The target, a KTSC domain-containing protein from Gracilibacillus: MMKTTTFNRQLWELNSFDSISYDKEKKLLCIYFFNGITLEFHSISEEIIFQFILETNKEGFIEERLKTTFPFHEVTCPSSVHLNM

The starting antibody Fv: VH: DVQLQESGPSLVKPSQTLSLTCSVTGDPIRREVWSWIRKFPGNRLEYMGFVSYDGLTYYNPSLKSRISITRDTSKNQYYLDLNSVTTEDTATYYCANGPLAYWGQGTLVTVSA VL: DIVLTQSPATLSVTPGNSVSLSCRASQSISKYLHWYQQKSHESPRLLIKYASKLESGIPSRFSGSGSGTDFTLSINSVETEDFGMYFCQQGESSLYTFGGGTKLEIK

Modelled complex:
Amino acid sequence: MMKTTTFNRQLWELNSFDSISYDKEKKLLCIYFFNGITLEFHSISEEIIFQFILETNKEGFIEERLKTTFPFHEVTCPSSVHLNM
Amino acid sequence: DVQLQESGPSLVKPSQTLSLTCSVTGDPIRREVWSWIRKFPGNRLEYMGFVSYDGLTYYNPSLKSRISITRDTSKNQYYLDLNSVTTEDTATYYCANGPLAYWGQGTLVTVSA
Amino acid sequence: DIVLTQSPATLSVTPGNSVSLSCRASQSISKYLHWYQQKSHESPRLLIKYASKLESGIPSRFSGSGSGTDFTLSINSVETEDFGMYFCQQGESSLYTFGGGTKLEIK
């Protein structure tokens, strides 16, 4: 089952994302970037999720540890925002 | 500002379960990761684990499944249960946010017969 | 587990003088080292994150340096409110660990 964690942006000093989802059984980590891109990382163990959640430099962890160690792909979610203003 | 406050008994007998509550005020816990830390006599600090808002948990392996961290989002509270305590669990217990930037005031729990 | 060794255990200083506190890691933790102050009967207060980044609201007389295994917290012109315990904490591993602390006391 996919579980979502949202971080306080200011406390973690996050510039590019503030929420992730993790499915333990699929070993799937999704990171939802503000620019509309989602990175889907595969083969992510719970140990890696715990390291990521505790990591104080999360954006560096993504670039230096996750992207370099685990298979991933980029998903662009269409933003179907209907502006009624 | 976020404020955290620990509450619970100050004295627990060996073999019982130590149960503490962290109440979060000032800003609701609709996000984040929430931690428990303890400080033993002699100033040794130990990170105990976390719970996320959505219920993902992590526990320090040294606590050997004796620990459970849960939350009640409707009460803006999260909880520590530590089973089968011994006198070695005597410590000041702190709740804190995920990056350990905000800490509660701490509560001394003495484990004694 | 990553062991953080703080030295000295106790540091006596006259207010107005400057001091440096050491934290050494058992393996490289890059820059993921954070410093806390804890005064008597208070909770820990975050001073420095990422080895050298001063937390908002912390006086500029505090500074941090280091990378890898050797880290230093410096206090320029110690004030009387600075006395207390100082802890380092690493955020590199899957388990946060803390140093044993340095007690800063009046000489």

The site combined a target strand, K3 to T6, the following stretch through W12 and E13, and a largely helical region from E46 to R65. That gave us exposed backbone, hydrophobic side chains such as F50, I53 and L54, and acids at E13 and E55. Numbering ran sequentially along each chain, without any antibody scheme. Nothing was measured in a lab: every structure was predicted, and each effect was called from a computed assessment of the interface.

## Variant 1: heavy 50

We looked first at heavy F to I at position 50, in CDR-H2. The predicted call was essentially no change in binding. Both side chains rested against target I53 and L54, so a branched hydrophobe could apparently stand in for the ring. The starting sequence remained the working design.

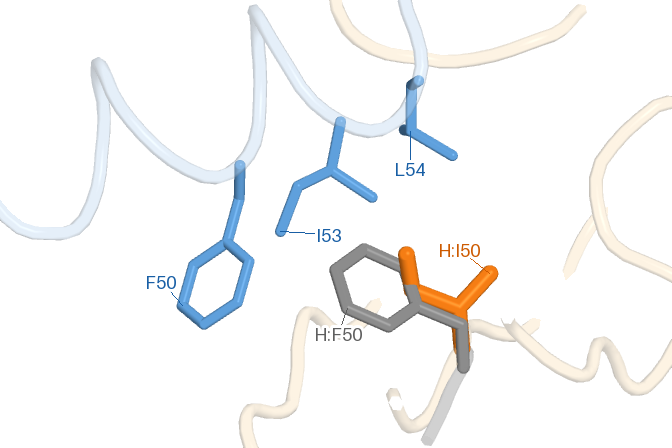
Heavy F to I at position 50 with target F50, I53 and L54, showing the old side chain in gray, the new in orange and the target in blue. Here and below, any dashes link polar atoms that lie close in one sampled model; the description keeps to bonds found in a majority of the models.

## Variant 2: heavy 32, light 96

All told, the variant with heavy E to G at position 32 and light Y to L at position 96 was predicted to bind far more weakly. No reliable complex emerged. Heavy E32 had hydrogen-bonded to target T6 and W12, and light Y96 to the backbone of target L54. Either loss of a polar side chain might have mattered, and we kept neither mutation.

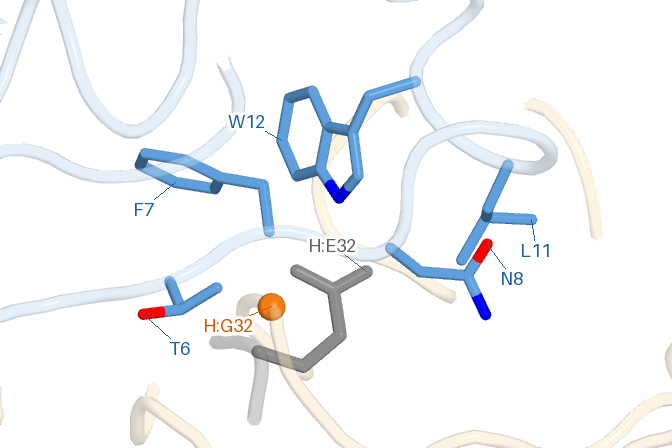
Heavy E to G at position 32, with target T6, F7, N8 and W12.

## Variant 3: heavy 56, light 49 and 50

With heavy L to F at position 56, light K to F at position 49 and light Y to N at position 50 in place, predicted binding fell sharply. The antibody could not be placed with confidence. Heavy L56 had leaned on target I53, light Y50 had grazed the surface, and light K49 had formed a salt bridge with target E13. Removing that charge was one plausible cause, and the working design stood.

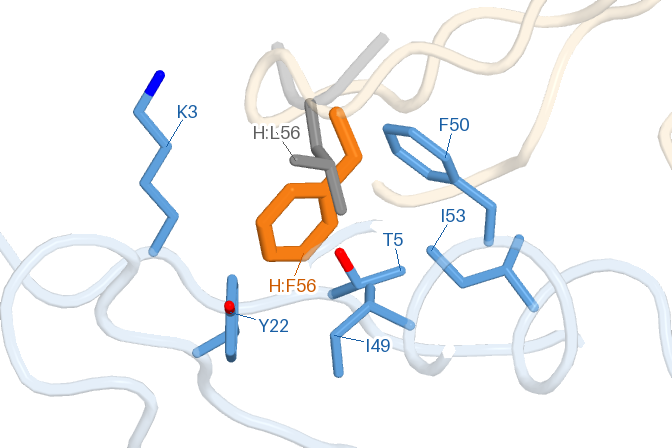
Heavy L to F at position 56, with target I49, F50 and I53.

## Variant 4: heavy 31 and 58, light 92

Next came heavy R to N at position 31, heavy Y to G at position 58 and light E to N at position 92. The predicted call was enhanced binding.

Heavy N31 stayed against target T6 but lost the salt bridge to D18. Light N92 gave up a salt bridge to target R65, while removing a negative charge near E55. Without the heavy Y58 ring, heavy F50 and light L95 reached target F50. Relieved repulsion or repacking could each have helped, and all three mutations entered the working design.

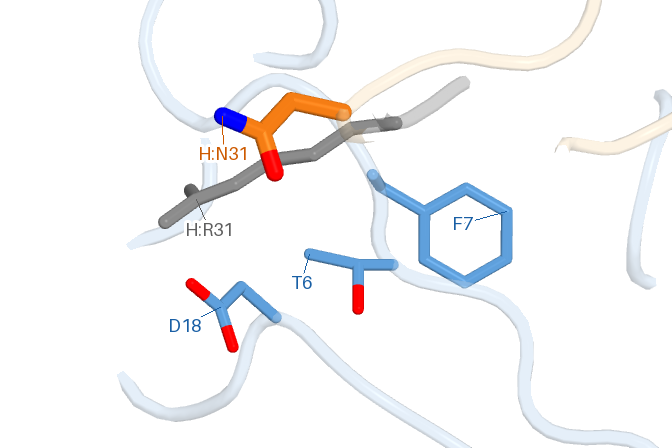
Heavy R to N at position 31, with target T6, F7 and D18.

## Variant 5: heavy 32 and 58, light 96

Overall, the variant with heavy E to D at position 32, heavy G to Y at position 58 and light Y to Q at position 96 was predicted to bind more weakly. Heavy D32 preserved its hydrogen bonds, and heavy Y58 met target F50. But light Q96 lacked the bond to the target L54 backbone, and light G91 and S93 lost theirs to target T56 and E55. CDR-L3 seemed to have loosened, and we carried nothing forward.

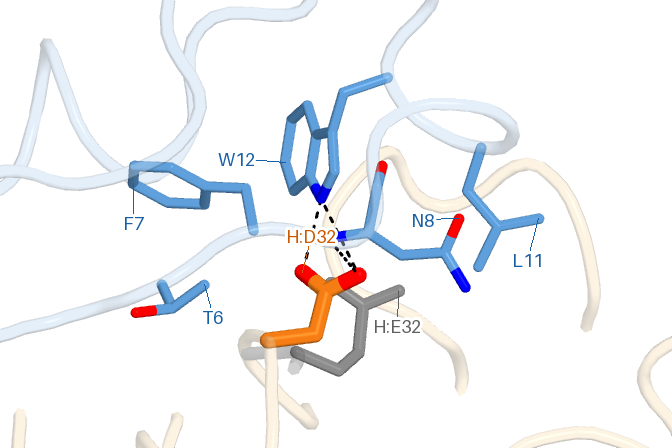
Heavy E to D at position 32, with target T6, N8 and W12.

## Variant 6: heavy 98

With heavy G to R at position 98, predicted binding dropped steeply. No trustworthy arrangement was found. This CDR-H3 glycine had only brushed target W12, so a long, charged side chain probably had no room there. The glycine stayed.

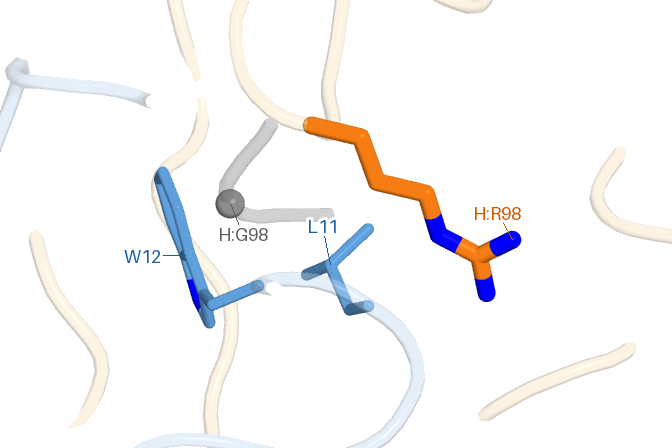
Heavy G to R at position 98, with target L11 and W12.

## Variant 7: heavy 31, light 96

We then looked at heavy N to P at position 31 with light Y to H at position 96. The predicted call was reduced binding. Heavy P31 still touched target T6. Light H96 touched target L54 but made no bond to its backbone, perhaps for lack of reach, and the bond from light G91 to target T56 disappeared too. The proline could also have contributed, and neither mutation was kept.

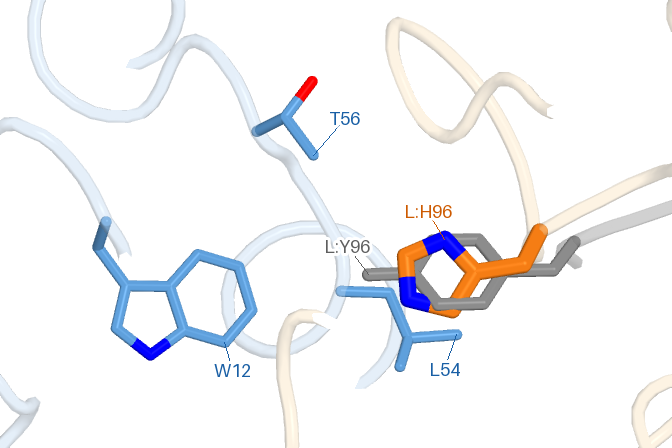
Light Y to H at position 96, with target W12, L54 and T56.

## Variant 8: heavy 32

All told, the variant with only heavy E to D at position 32 was predicted to bind more strongly. Aspartate retained the backbone pairing with target T6 and the hydrogen bond to W12, and added contact with N8. The shorter acid apparently fitted CDR-H1 more snugly, a benefit that its companions in variant 5 had presumably masked. It joined the working design.

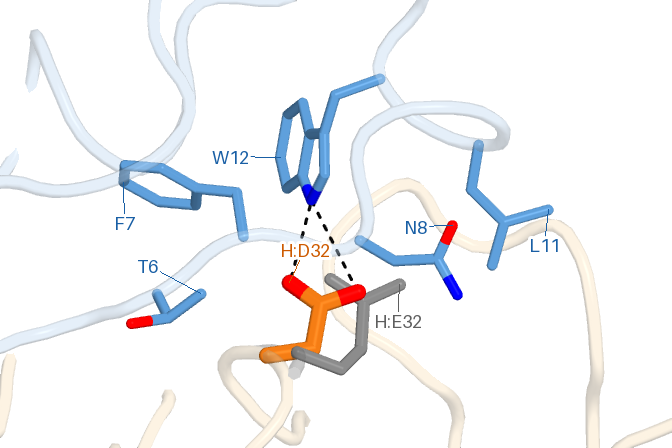
Heavy E to D at position 32, with target T6, F7, N8 and W12.

## Variant 9: heavy 58

With heavy G to Y at position 58 on its own, predicted binding fell. The restored ring lay against target F50 and L54, but heavy F50 and light L95 lost touch with target F50. In this setting the exchange was apparently a poor one, and glycine remained.

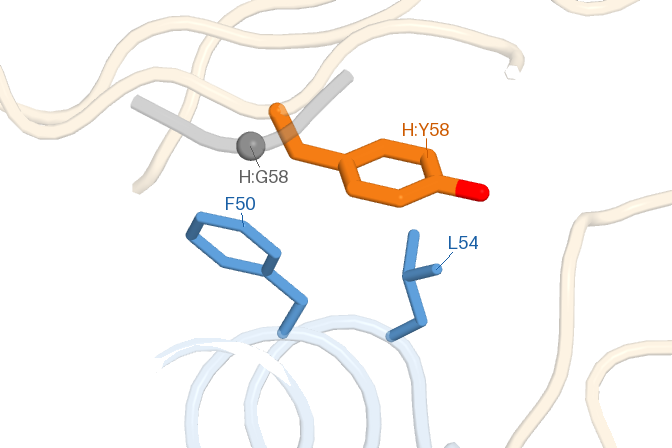
Heavy G to Y at position 58, with target F50 and L54.

## Variant 10: heavy 58, light 32

Here heavy G to Y at position 58 came with light Y to R at position 32. The predicted call was stronger binding.

The heavy tyrosine made the same exchange as before. In CDR-L1, light Y32 had hydrogen-bonded to target N57; arginine stayed against N57 and formed a salt bridge with E55. Only this arginine separated the variant from the previous one, so it earned the credit, probably by pairing with that acid. Both mutations entered the working design.

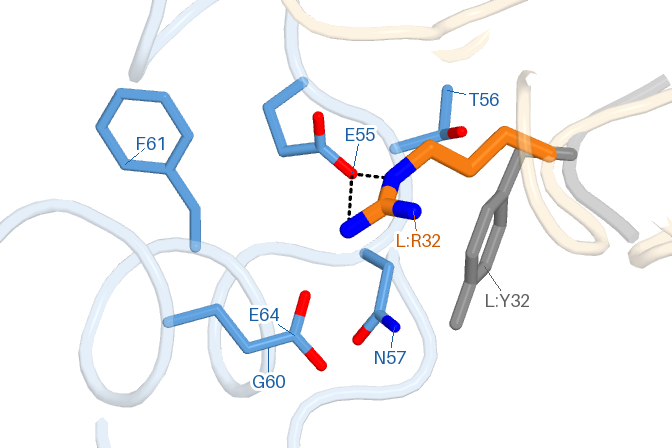
Light Y to R at position 32, with target E55, T56 and N57.

## Variant 11: heavy 54 and 99, light 96

Taken together, heavy D to S at position 54, heavy P to N at position 99 and light Y to L at position 96 gave far weaker predicted binding. The complex could not be modelled convincingly. Heavy D54 had bonded to the target T4 backbone, heavy P99 had sat against target L11 and W12, and light Y96 had held target L54 and T56. With separate patches altered at once, no single cause stood out, and we dropped the variant.

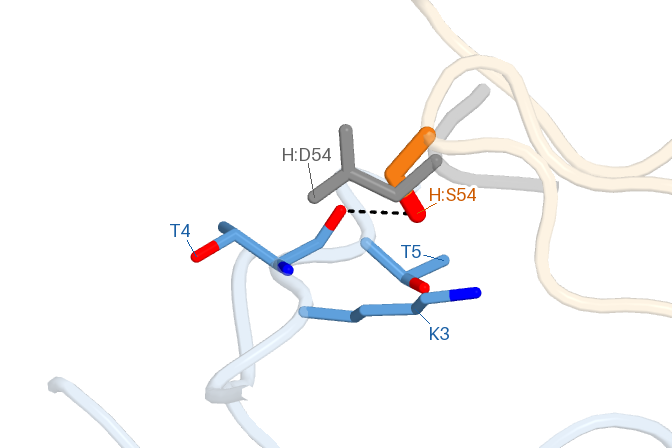
Heavy D to S at position 54, with target K3, T4 and T5.

## Variant 12: light 32 and 93

With light R to S at position 32 and light S to P at position 93, predicted binding declined. Light S32 could not replace the salt bridge to target E55. Light P93 kept contact with target Q51 but lost F61 and the backbone hydrogen bond to E55. Both mutations thus weakened the hold on the same glutamate, a likely explanation, and neither was retained.

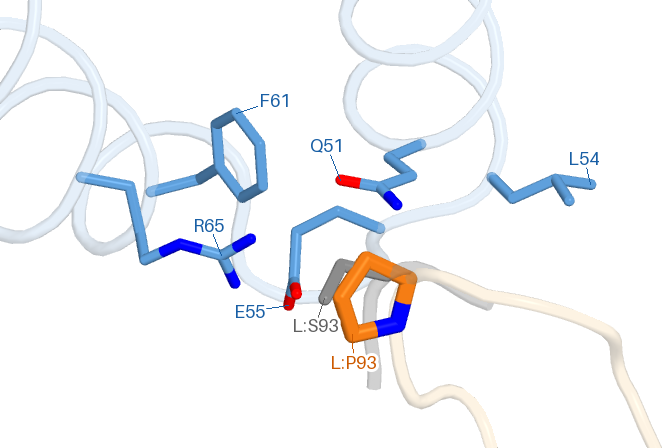
Light S to P at position 93, with target Q51, E55 and F61.

## Variant 13: heavy 54, light 92 and 96

Next we saw heavy D to S at position 54, light N to E at position 92 and light Y to L at position 96. The predicted call was greatly reduced binding. Heavy S54 kept the bond to target T4 but lost the packing against it and K3. Light L96 touched target L54 without bonding to its backbone, and heavy D32 left target F7 and N8. Light E92 regained the salt bridge to target R65, apparently too little compensation. The working design stood.

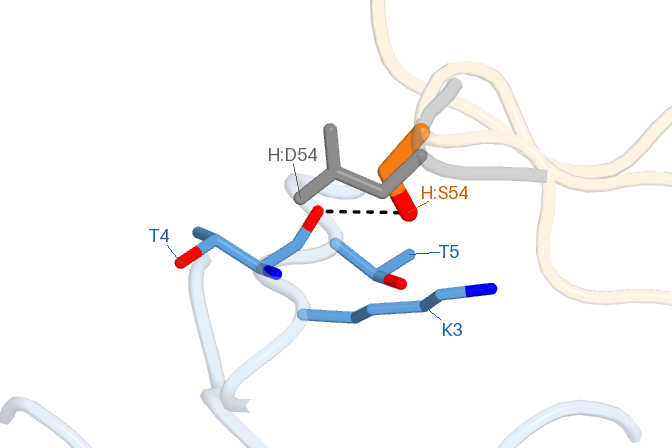
Heavy D to S at position 54, with target K3, T4 and T5.

## Variant 14: heavy 52, light 95

On balance, the variant with heavy S to G at position 52 and light L to R at position 95 was predicted to bind more weakly. Neither position had much direct contact before or after, so any explanation was indirect. Nearby, heavy D54 lost its hold on target T4, hinting that glycine let CDR-H2 move. We kept neither mutation.

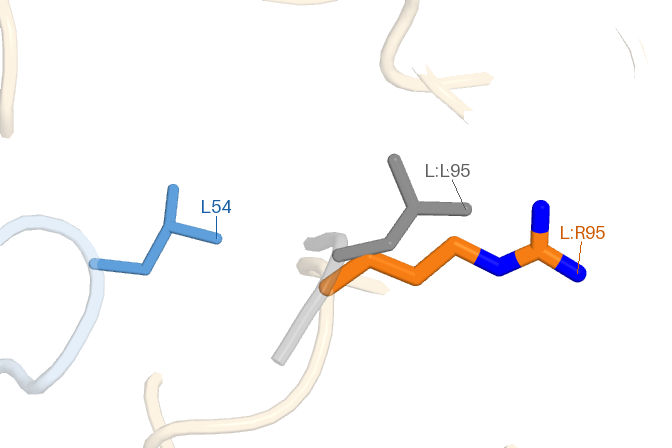
Light L to R at position 95, with target L54.

## Variant 15: heavy 31, 33 and 98

With heavy N to Y at position 31, V to H at position 33 and G to S at position 98, predicted binding went down. Heavy H33 and S98 both gained contact with target W12. However, heavy Y31 lacked the backbone pairing with target N8 that N31 made in the working design, and heavy D32 lost N8 as well. The added bulk may have nudged CDR-H1 aside, and the variant was discarded.

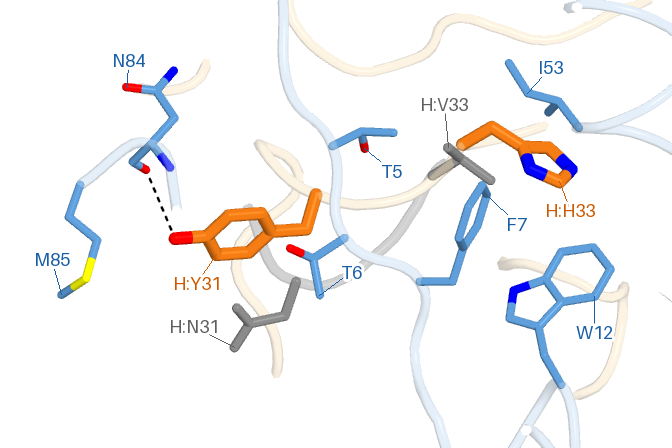
Heavy V to H at position 33 and N to Y at position 31, with target T5, T6, W12 and I53.

## Variant 16: heavy 99, light 93

We looked at heavy P to Y at position 99 with light S to L at position 93. The predicted call was much weaker binding. Heavy Y99 added a hydrogen bond to the target L11 backbone and reached T56. Yet light L93 swapped its backbone bond from target E55 to Q51, while light K49 and Y50 lost interactions with target E13 and W12. The larger side chains may have unseated the light chain, and both were left behind.

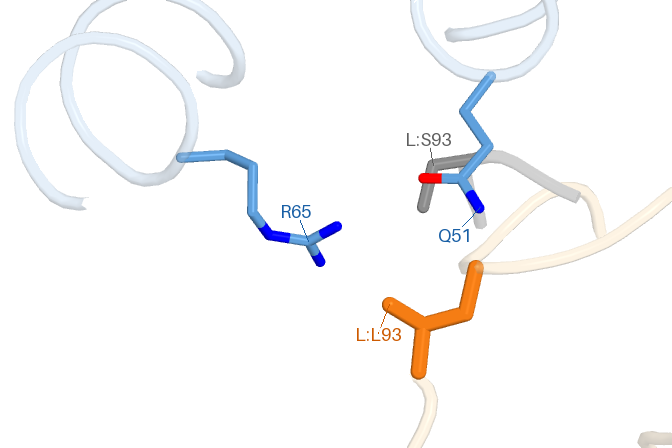
Light S to L at position 93, with target Q51 and R65 and the old binder laid onto the new pose.

## Variant 17: heavy 31 and 58, light 96

All told, the variant with heavy N to T at position 31, heavy Y to I at position 58 and light Y to S at position 96 was predicted to bind far more weakly. The antibody shifted on the target. Heavy T31 lacked the pairing with target N8, heavy I58 left target L54 for E46 and I49 while still touching F50, and light S96 made no lasting contact. Target L54 also lost heavy F50, suggesting that the hydrophobic center had slipped. Nothing was carried forward.

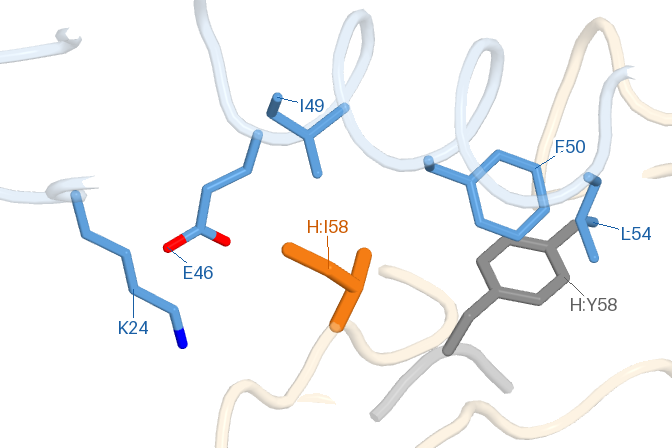
Heavy Y to I at position 58, with target E46, I49, F50 and L54.

## The resulting design

Variant 10 was the best overall, with a confidently modelled interface and far stronger predicted binding than the start. It carried heavy R to N at position 31, heavy E to D at position 32, light Y to R at position 32 and light E to N at position 92. Heavy 58 had returned to tyrosine.

Its sequence: VH: DVQLQESGPSLVKPSQTLSLTCSVTGDPIRNDVWSWIRKFPGNRLEYMGFVSYDGLTYYNPSLKSRISITRDTSKNQYYLDLNSVTTEDTATYYCANGPLAYWGQGTLVTVSA VL: DIVLTQSPATLSVTPGNSVSLSCRASQSISKRLHWYQQKSHESPRLLIKYASKLESGIPSRFSGSGSGTDFTLSINSVETEDFGMYFCQQGNSSLYTFGGGTKLEIK

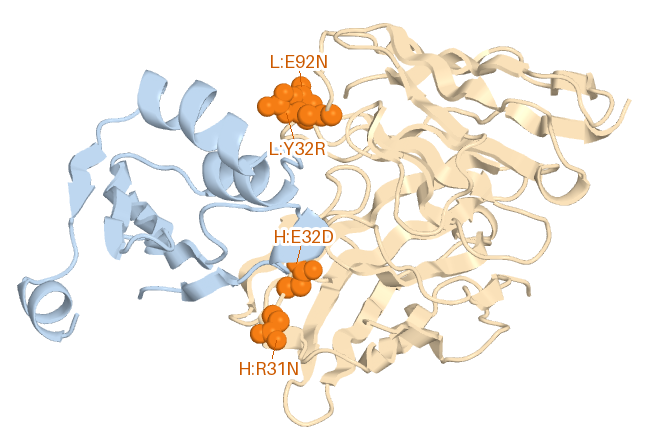
The whole final complex, with the target pale blue, the binder pale orange and side chains that differ from the start as orange spheres.

So what did this target want? The predictions favored hydrophobic cover over target F50, I53 and L54, supplied by heavy V33, Y47, F50, L56 and Y58. Isoleucine also served at heavy 50, and the ring at heavy 58 was dispensable in the setting where it was tested alone. Along target T4 to W12, they favored compact polar residues: heavy D32 most clearly, accompanied by N31 and D54.

They also favored positive charges facing the target's acids, with light R32 at E55 and light K49 and K53 at E13. Neutral light N92 fitted that picture, though it was never tested alone.

The predictions argued against arginine at heavy 98 and, less directly, against replacing heavy P99 or light S93. Every variant that replaced light Y96 also fared worse, although always alongside other mutations. Its ring against target L54, together with its hydrogen bond to that backbone, looked worth preserving, and new contacts elsewhere did not make up for losing it.